The target is a YkgJ family cysteine cluster protein, or possibly a single domain of one. The site examined here combines helices, short strands and loops, and its surface mixes hydrophobic side chains with polar and charged ones.

Target sequence: METDIDKIKKISKQKEKENWEFRSFLKTCDITDEKIDSIVHKLYRDIVSEIDCQKCANCCIEMVPNLDNEDIDKFSKGSGIPVAEFKSKYLIKNHESNDYTFDKMPCPFLKNNSCSCYAYRPKDCVAYPHLHKNDFTSRLINVIVNCSICPIVFNVFEGLKNEIPDYDQEENEDLY

The starting design was a helical minibinder of 74 residues: PHLLLDFLRENSKELYNRLMSLAARYNMFPAALADFMFSMRGLDEEDVMKSGMSDEEKIALSKEAIEEFEELQR

Structure prediction before any mutation:
């Protein structure tokens, strides 16, 4: 398991072609989505027990969540910040989805490397990195993008390459 | 290193907001998304941002990269 952020970034750049090829393999192989999800869920449980996201804090430093109206209402109630003030001070609106996100990084509610709004976090902050969810193969572009920064995503994705049967055999096929 | 994000924040708030909104919508790290978008076009973000290209050329290239990613997600 690798947890060094600089090393993870270097490895992910070196493996960019391999990661795209692995995505192509996963989307065309005979292994069911349910089986792939099962492997991913086990890897996630094992890896998240060993990596403390609060010590890492990369999500709060380098990422922005999506906030819908329910998220905004929950945050407003928990923080005591009125909805209009929360929107005008901290958020930008995505006109295509009518949702919001923070206007800059790091998260303004990150205090001393921990979340000051933990009890009323947006749904995306609670669910990140979303590796407990089904339909893993529908999110492979997300995984390839995030594995360069997030140690949990990186180690789950690398672990999956080792657990998937016949991956190296599929690489040797002439698919072109 | 937030080369593209820093550049867009100072030079095109519209493109900055689009990139941040895409990152949020798809649960991606904005800096990693920036690197990925240029890589899709066979480009390196650092090489582009540190090149002798004008600001207007960098903005146009960034807009094209963002639009290509948006098409990929459809």
């Amino acid at each position: 398991m690798e947890t060094d952020i600089d090393k993870i970034k270097k490895i992910s750049k070196q493996k960019e072609k391999e990661n795209w090829e692995f995505r192509s393999f996963l989307k065309t192989c005979d292994i069911t989505d349910e089986k792939i999800d099962s492997i991913v869920h086990k890897l996630y449980r094992d890896i998240v027990s060993e990596i403390d996201c609060q010590k890492c804090a990369n999500c709060c430093i380098e990422m922005v969540p999506n906030l819908d109206n329910e998220d905004i209402d929950k945050f407003s109630k928990g923080s005591g910040i009125p909805v209009a003030e929360f929107k005008s001070k901290y958020l930008i609106k995505n006109h295509e989805s009518n949702d919001y996100t923070f206007d800059k990084m790091p998260c303004p509610f990150l205090k001393n490397n921990s979340c000051s709004c933990y009890a009323y976090r947006p749904k995306d902050c609670v669910a990140y990195p979303h590796l407990h969810k089904n339909d893993f193969t529908s999110r492979l572009i997300n995984v390839i993008v995030n594995c360069s920064i997030c140690p949990i995503v990186f180690n789950v994705f690398e672990g999956l390459k080792n657990e998937i049967p016949d991956y190296d055999q599929e690489e040797n096929e002439d698919l072109y | 290193p937030h080369l593209l994000l820093d550049f867009l924040r100072e030079n095109s708030k519209e493109l900055y907001n689009r990139l941040m909104s895409l990152a949020a919508r798809y649960n991606m790290f904005p800096a990693a998304l920036a690197d990925f978008m240029f890589s899709m076009r066979g480009l390196d973000e650092e090489d582009v941002m540190k090149s002798g290209m004008s600001d207007e050329e960098k903005i146009a290239l960034s807009k094209e990269a963002i639009e290509e990613f948006e098409e990929l997600q459809r």

The binder's second helix lay along the target's V64, I92, N94 and T101. The following loop reached toward H130, N142 and N146, and the third helix met W20, V145 and the charged pair K13 and E16.

All structures and binding effects described here came from computation, and none was measured. A script chose the substitutions, and each trial was compared with the parent, meaning the best design up to that point.

## Trial 1: position 35

The first substitution was D to N at position 35, in the binder's third helix, where the aspartate formed a salt bridge with the target's K13. The predicted stability of the complex stayed about the same, and the starting design remained the parent.

Asparagine, similar in shape but uncharged, made no lasting contact with the target. The salt bridge may have been worth little because water competes for charged groups at a protein's surface.

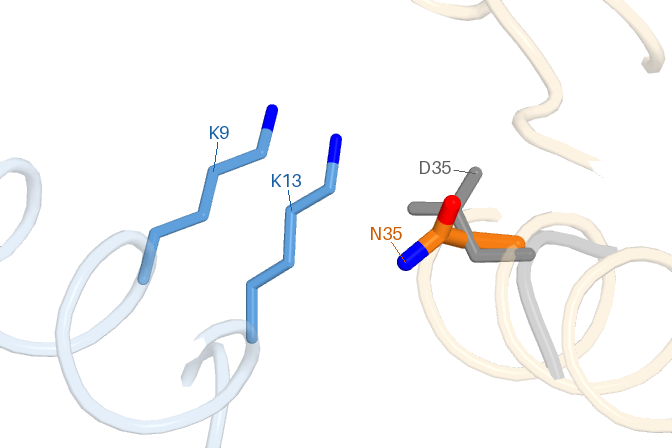
D to N at position 35 beside the target's K9 and K13, with the old side chain in gray, the new one in orange and target residues in blue. Only one of the repeated predictions is pictured each time, with dashes for its possible hydrogen bonds; the text goes by what most predictions agree on, which may be fewer bonds.

## Trial 2: position 72

In the binder's fifth helix, L72 rested against the target's I141. Changing L to I at position 72 was computed to be neutral, so leucine stayed.

Isoleucine branches closer to the backbone, and it only grazed I141. This hydrophobic contact apparently could loosen without much cost.

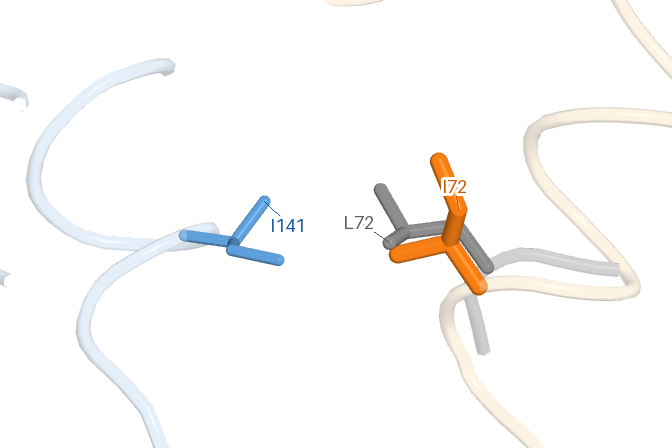
L to I at position 72, shown with the target's I141.

## Trial 3: positions 27 and 30

This trial combined N to L at position 27 with P to A at position 30. The binder's N27, in the loop, lay against the target's H130 and hydrogen bonded to it, while its backbone bonded to N142 and N146. P30, at the start of the third helix, leaned on the target's M105.

The pair was computed to be strongly unfavorable and was discarded. No reliable bound arrangement emerged, so there were no new contacts to inspect. Leucine cannot form side-chain hydrogen bonds, and alanine lacks the ring with which proline restrains the backbone. Either loss could have unsettled this segment.

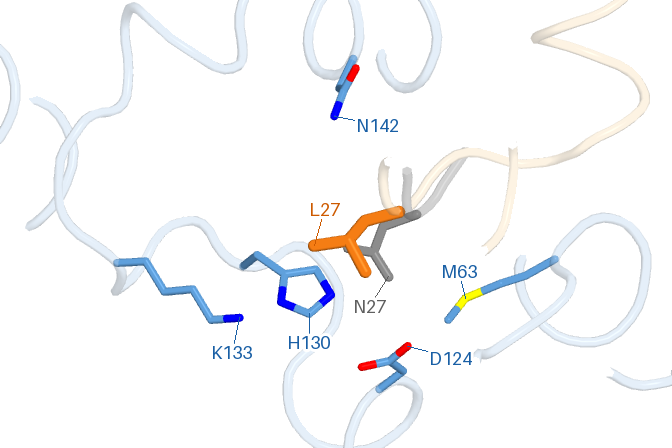
N to L at position 27, with nearby target residues including D124, H130 and N142.

## Trial 4: positions 29 and 31

Next came F to S at position 29 and A to R at position 31. The binder's F29 sat among the target's N58, C59, E62, M63, Y128, N146, I149 and C150, with a backbone hydrogen bond to N146. A31 had no regular partner on the target.

Together, the substitutions were predicted to stabilize the complex, and this design became the parent.

S29 kept the bond to N146, touched I149 and added a hydrogen bond to the backbone of E62. R31 formed a salt bridge with E62, though it also approached the positively charged K9. Elsewhere, the binder's P30 gained contact with V64, while its H2 lost a bond to E62, N27 lost its bond to N142, and M28 left I141.

Despite its many neighbors, phenylalanine may have fitted this partly polar spot less well than a small hydroxyl-bearing side chain. This trial alone could not divide the credit between the substitutions.

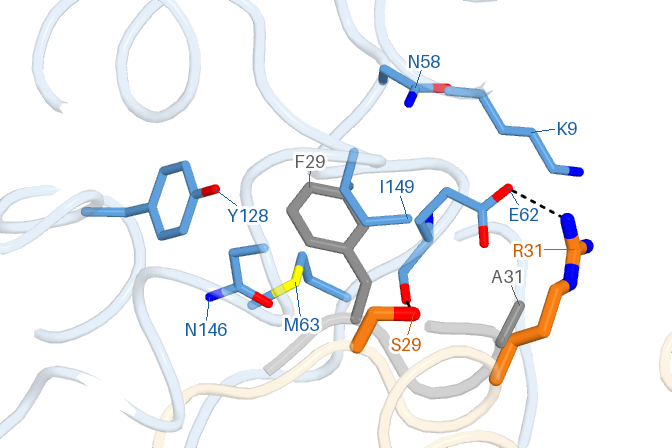
F to S at position 29 and A to R at position 31, with target residues including K9, E62, N146 and I149.

## Trial 5: positions 25 and 27

The substitutions were R to K at position 25 and N to H at position 27. In the parent, R25 of the second helix made no consistent contact, while N27 touched the target's Y128 and H130 and bonded to N146 through its backbone.

The computed effect was negligible, and neither change was kept. K25 also found no partner. H27 preserved the contacts with H130 and N146 and hydrogen bonded to the target's D124, suggesting that another polar side chain could fill asparagine's role.

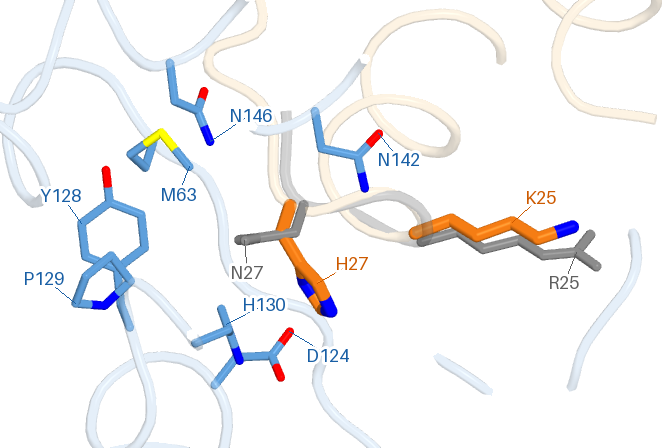
N to H at position 27 and R to K at position 25, with target residues including D124, Y128, H130 and N146.

## Trial 6: position 16

The binder's Y16, in the second helix, lay against the target's D103 and hydrogen bonded to its backbone. Replacing Y with H at position 16 left predicted stability essentially unchanged, and tyrosine was retained.

The shorter histidine only brushed D103, while the binder's M28 regained contact with I141. Either the tyrosine bond contributed little or the adjustment elsewhere made up for it.

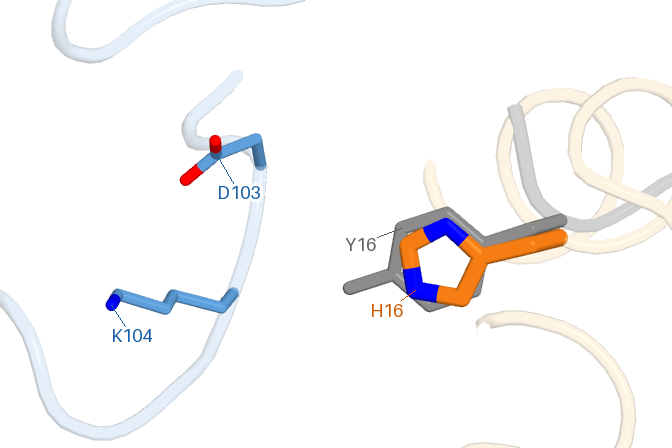
Y to H at position 16, next to the target's D103 and K104.

## Trial 7: positions 31 and 50

Here R to A at position 31 was paired with K to R at position 50. R31 had its salt bridge to the target's E62 and sat near K9, whereas K50, in the fourth helix, did not engage the target.

The combination was computed to be neither favorable nor unfavorable, so the parent kept R31 and K50. A31 made only glancing contact with M105, and R50 found no partner. Attraction to E62 may have been offset by repulsion from K9. Since arginine could be removed so cheaply, serine at position 29 was the likelier source of the gain in trial 4.

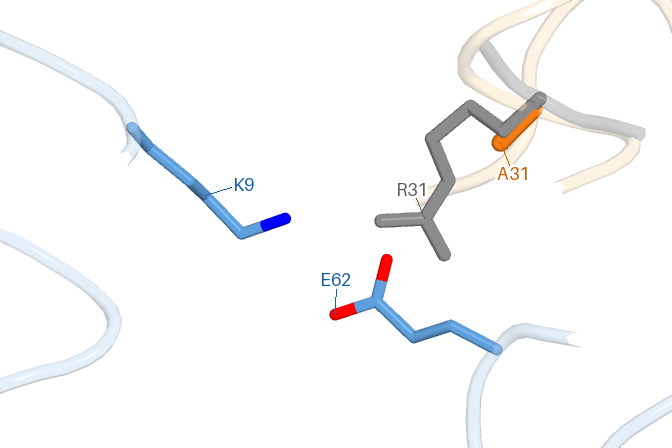
R to A at position 31, shown with the target's K9 and E62.

## Trial 8: positions 26 and 73

This trial changed Y to H at position 26 and Q to M at position 73. Y26, at the end of the second helix, bonded to the target's N142 through its backbone. Q73, in the fifth helix, just reached I141.

The result was computed to be favorable, and both substitutions passed into a new parent.

H26 kept the backbone bond, and M73 settled against I141. The binder's M28 also returned to I141, N27 recovered its bond to N142, and S29 gained a hydrogen bond to the E62 side chain. Methionine plausibly suited the hydrophobic I141 better than glutamine did, but neither substitution was tested alone.

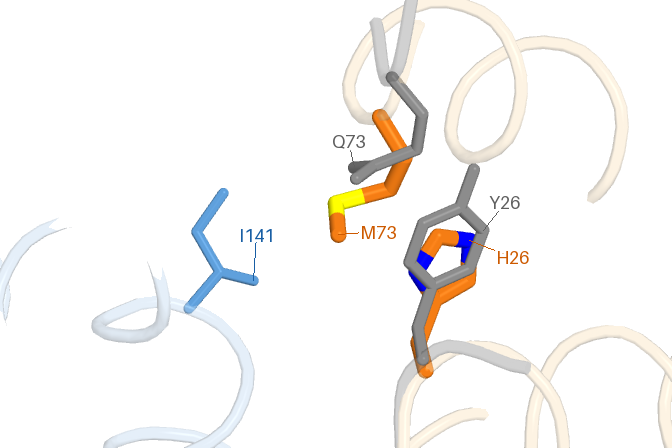
Y to H at position 26 and Q to M at position 73, shown with the target's I141.

## Trial 9: position 27

N to H at position 27 was now tried by itself. The parent's asparagine touched the target's H130 and made backbone bonds to N142 and N146. Predicted stability hardly moved, and asparagine stayed.

Histidine again bonded to D124 and kept the contacts with H130 and N146. However, the bond to N142 disappeared, as did S29's bond to the E62 side chain and R31's close packing against E62. The gains and losses may have roughly canceled.

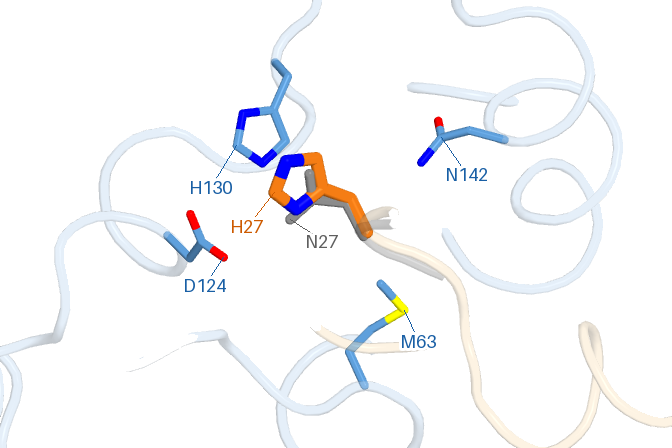
N to H at position 27, among the target's M63, D124, H130 and N142.

## Trial 10: positions 24 and 27

A to S at position 24 was combined with N to H at position 27. The binder's A24, in the second helix, nestled against the target's V64, N66 and T101, while N27 contacted H130, N142 and N146 as before.

The pair was predicted neither to stabilize nor to destabilize the complex, and it was not adopted. S24 hydrogen bonded to T101 and to the backbone of P65 and N66. H27 bonded to D124 while retaining asparagine's partners. The extra hydrogen bonds probably did little more than replace those that the same groups could make with water.

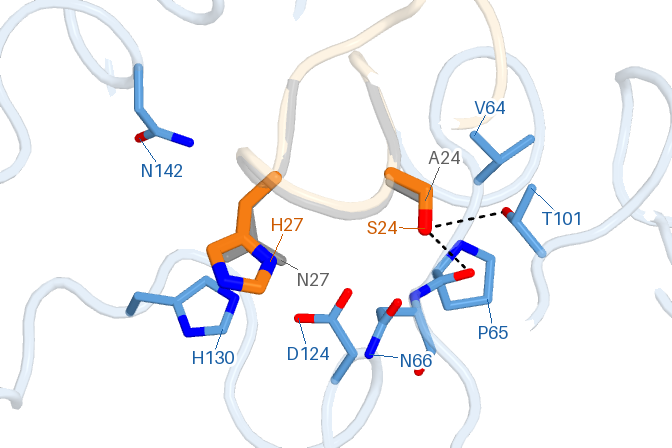
A to S at position 24 and N to H at position 27, with target residues including P65, N66, T101, D124 and H130.

## Trial 11: positions 24 and 25

This time A to S at position 24 came with R to K at position 25. A24 sat against the target's V64, N66 and T101, and R25 lightly touched N94.

Again the computation showed no clear difference, leaving the parent in place. S24 rested on T101 without the hydrogen bonds of the previous trial, and K25 had no persistent contact. Serine's bonds thus seemed dispensable, with either small residue fitting position 24.

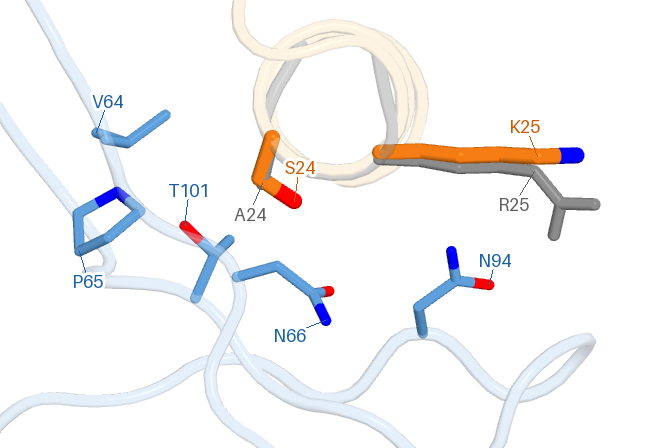
A to S at position 24 and R to K at position 25, with target residues including V64, N66, N94 and T101.

## Trial 12: position 9

In the binder's first helix, R9 lay against the target's K104. The substitution R to K at position 9 was computed to be roughly neutral and was not carried forward.

Lysine only skimmed the target's D103 and K104. It preserved the positive charge, and arginine's closer fit apparently mattered little.

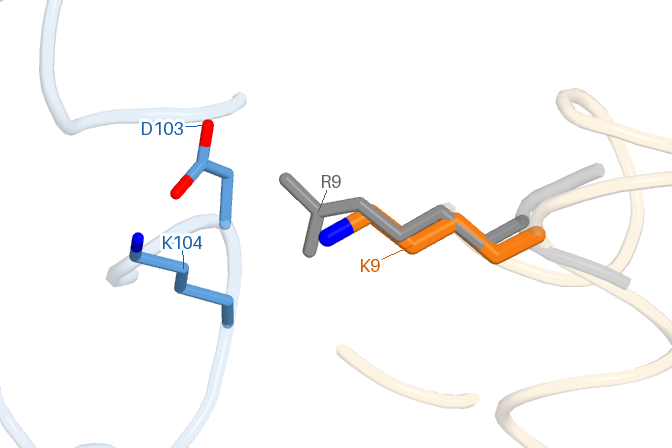
R to K at position 9, beside the target's D103 and K104.

## Trial 13: position 11

N to H at position 11 altered a first-helix residue with no sustained target contact. The complex was predicted to be about as stable as before, so N11 remained. Histidine did not engage the target either, consistent with a position outside the interface.

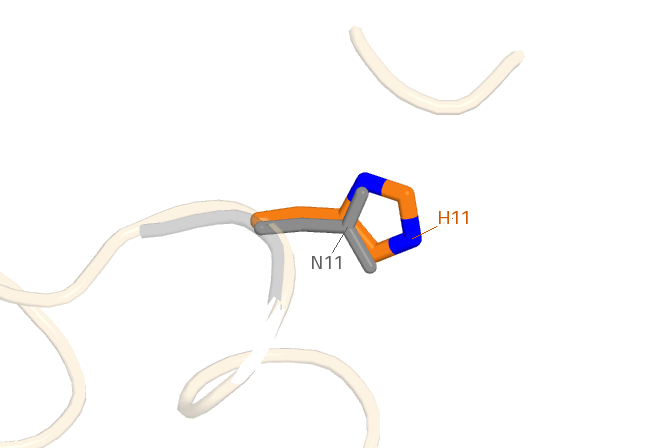
N to H at position 11, with no target residue near enough to be drawn.

## Trial 14: position 69

The binder's F69, in the fifth helix, made only marginal contact with the target's I141. Substituting F to M at position 69 was predicted to stabilize the complex, and the variant became the parent.

M69 was just as marginal a neighbor of I141. The binder's S39 gained a hydrogen bond to K13, but M20 lost contact with K104, A24 with N66, and M28 with I141. These contacts did not readily explain the gain. A flexible methionine may have let the binder's helices settle differently.

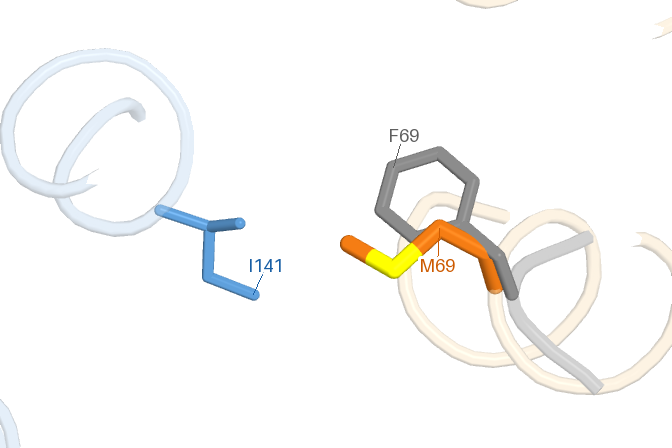
F to M at position 69, shown with the target's I141.

## Trial 15: positions 25 and 30

The substitutions were R to T at position 25 and P to R at position 30. In this parent, R25 formed a salt bridge with the target's E96, and P30 rested on V64 and M105.

This pair was predicted to destabilize the complex severely, and it was dropped.

T25 hydrogen bonded to N94 and touched E96, without the salt bridge. R30 still contacted V64 and M105 and made a backbone-to-backbone hydrogen bond with E62. Meanwhile, S29 lost its bond to the E62 backbone, and S39 its bond to K13. Replacing a rigid proline with a long, charged side chain at a hydrophobic patch may have disturbed the neighboring loop. Both trials that removed P30 fared much worse, although each included another substitution that could have contributed.

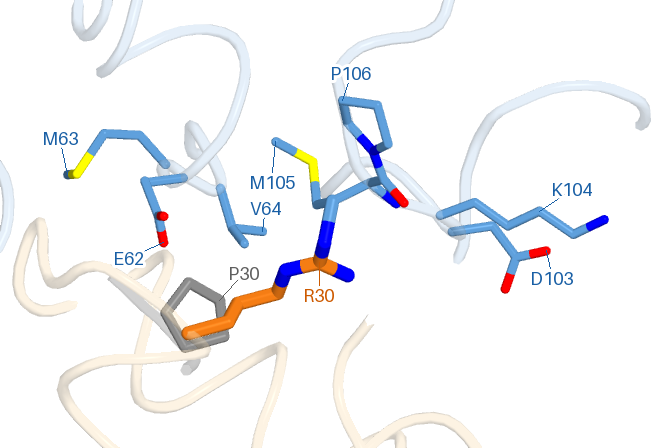
P to R at position 30, with target residues including E62, V64 and M105.

## What the predictions favor

The best design came from trial 14 and was computed to be far more favorable than the start, with a confidently modelled interface. It carried H26, S29, R31, M69 and M73.

Final sequence: PHLLLDFLRENSKELYNRLMSLAARHNMSPRALADFMFSMRGLDEEDVMKSGMSDEEKIALSKEAIEEMEELMR

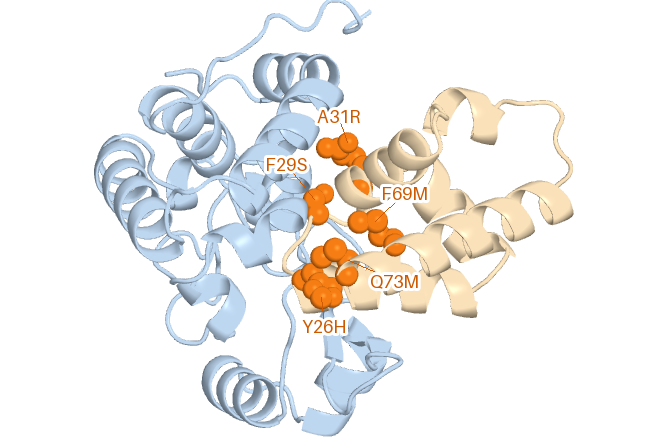
The whole final complex, with the target in pale blue, the binder in pale orange and side chains that differ from the start as orange spheres.

The predictions favored a binder centered on positions 26 to 30, whose backbone hydrogen bonded to the target's N142 and N146. Position 27 accepted asparagine or histidine beside H130. Position 29 appeared to prefer a small polar side chain that could bond to E62, and proline remained the safest choice at position 30, against V64 and M105.

Hydrophobic side chains surrounded this center. The binder's M20 met V64 and I92, M28 and A32 met V145, and F36 and M40 met W20, although only their contacts, and no substitutions, spoke for them. Near the target's I141, the models favored methionine at position 69 and, jointly with H26, at position 73, with leucine or isoleucine at 72. Position 24 accommodated alanine or serine.

The salt bridges from positions 31 and 35 seemed optional, and added hydrogen bonds at 24 and 27 brought no predicted gain. The changes to avoid were those that removed P30, at least alongside leucine at 27 or threonine at 25, and probably a return to a bulky aromatic ring at 29.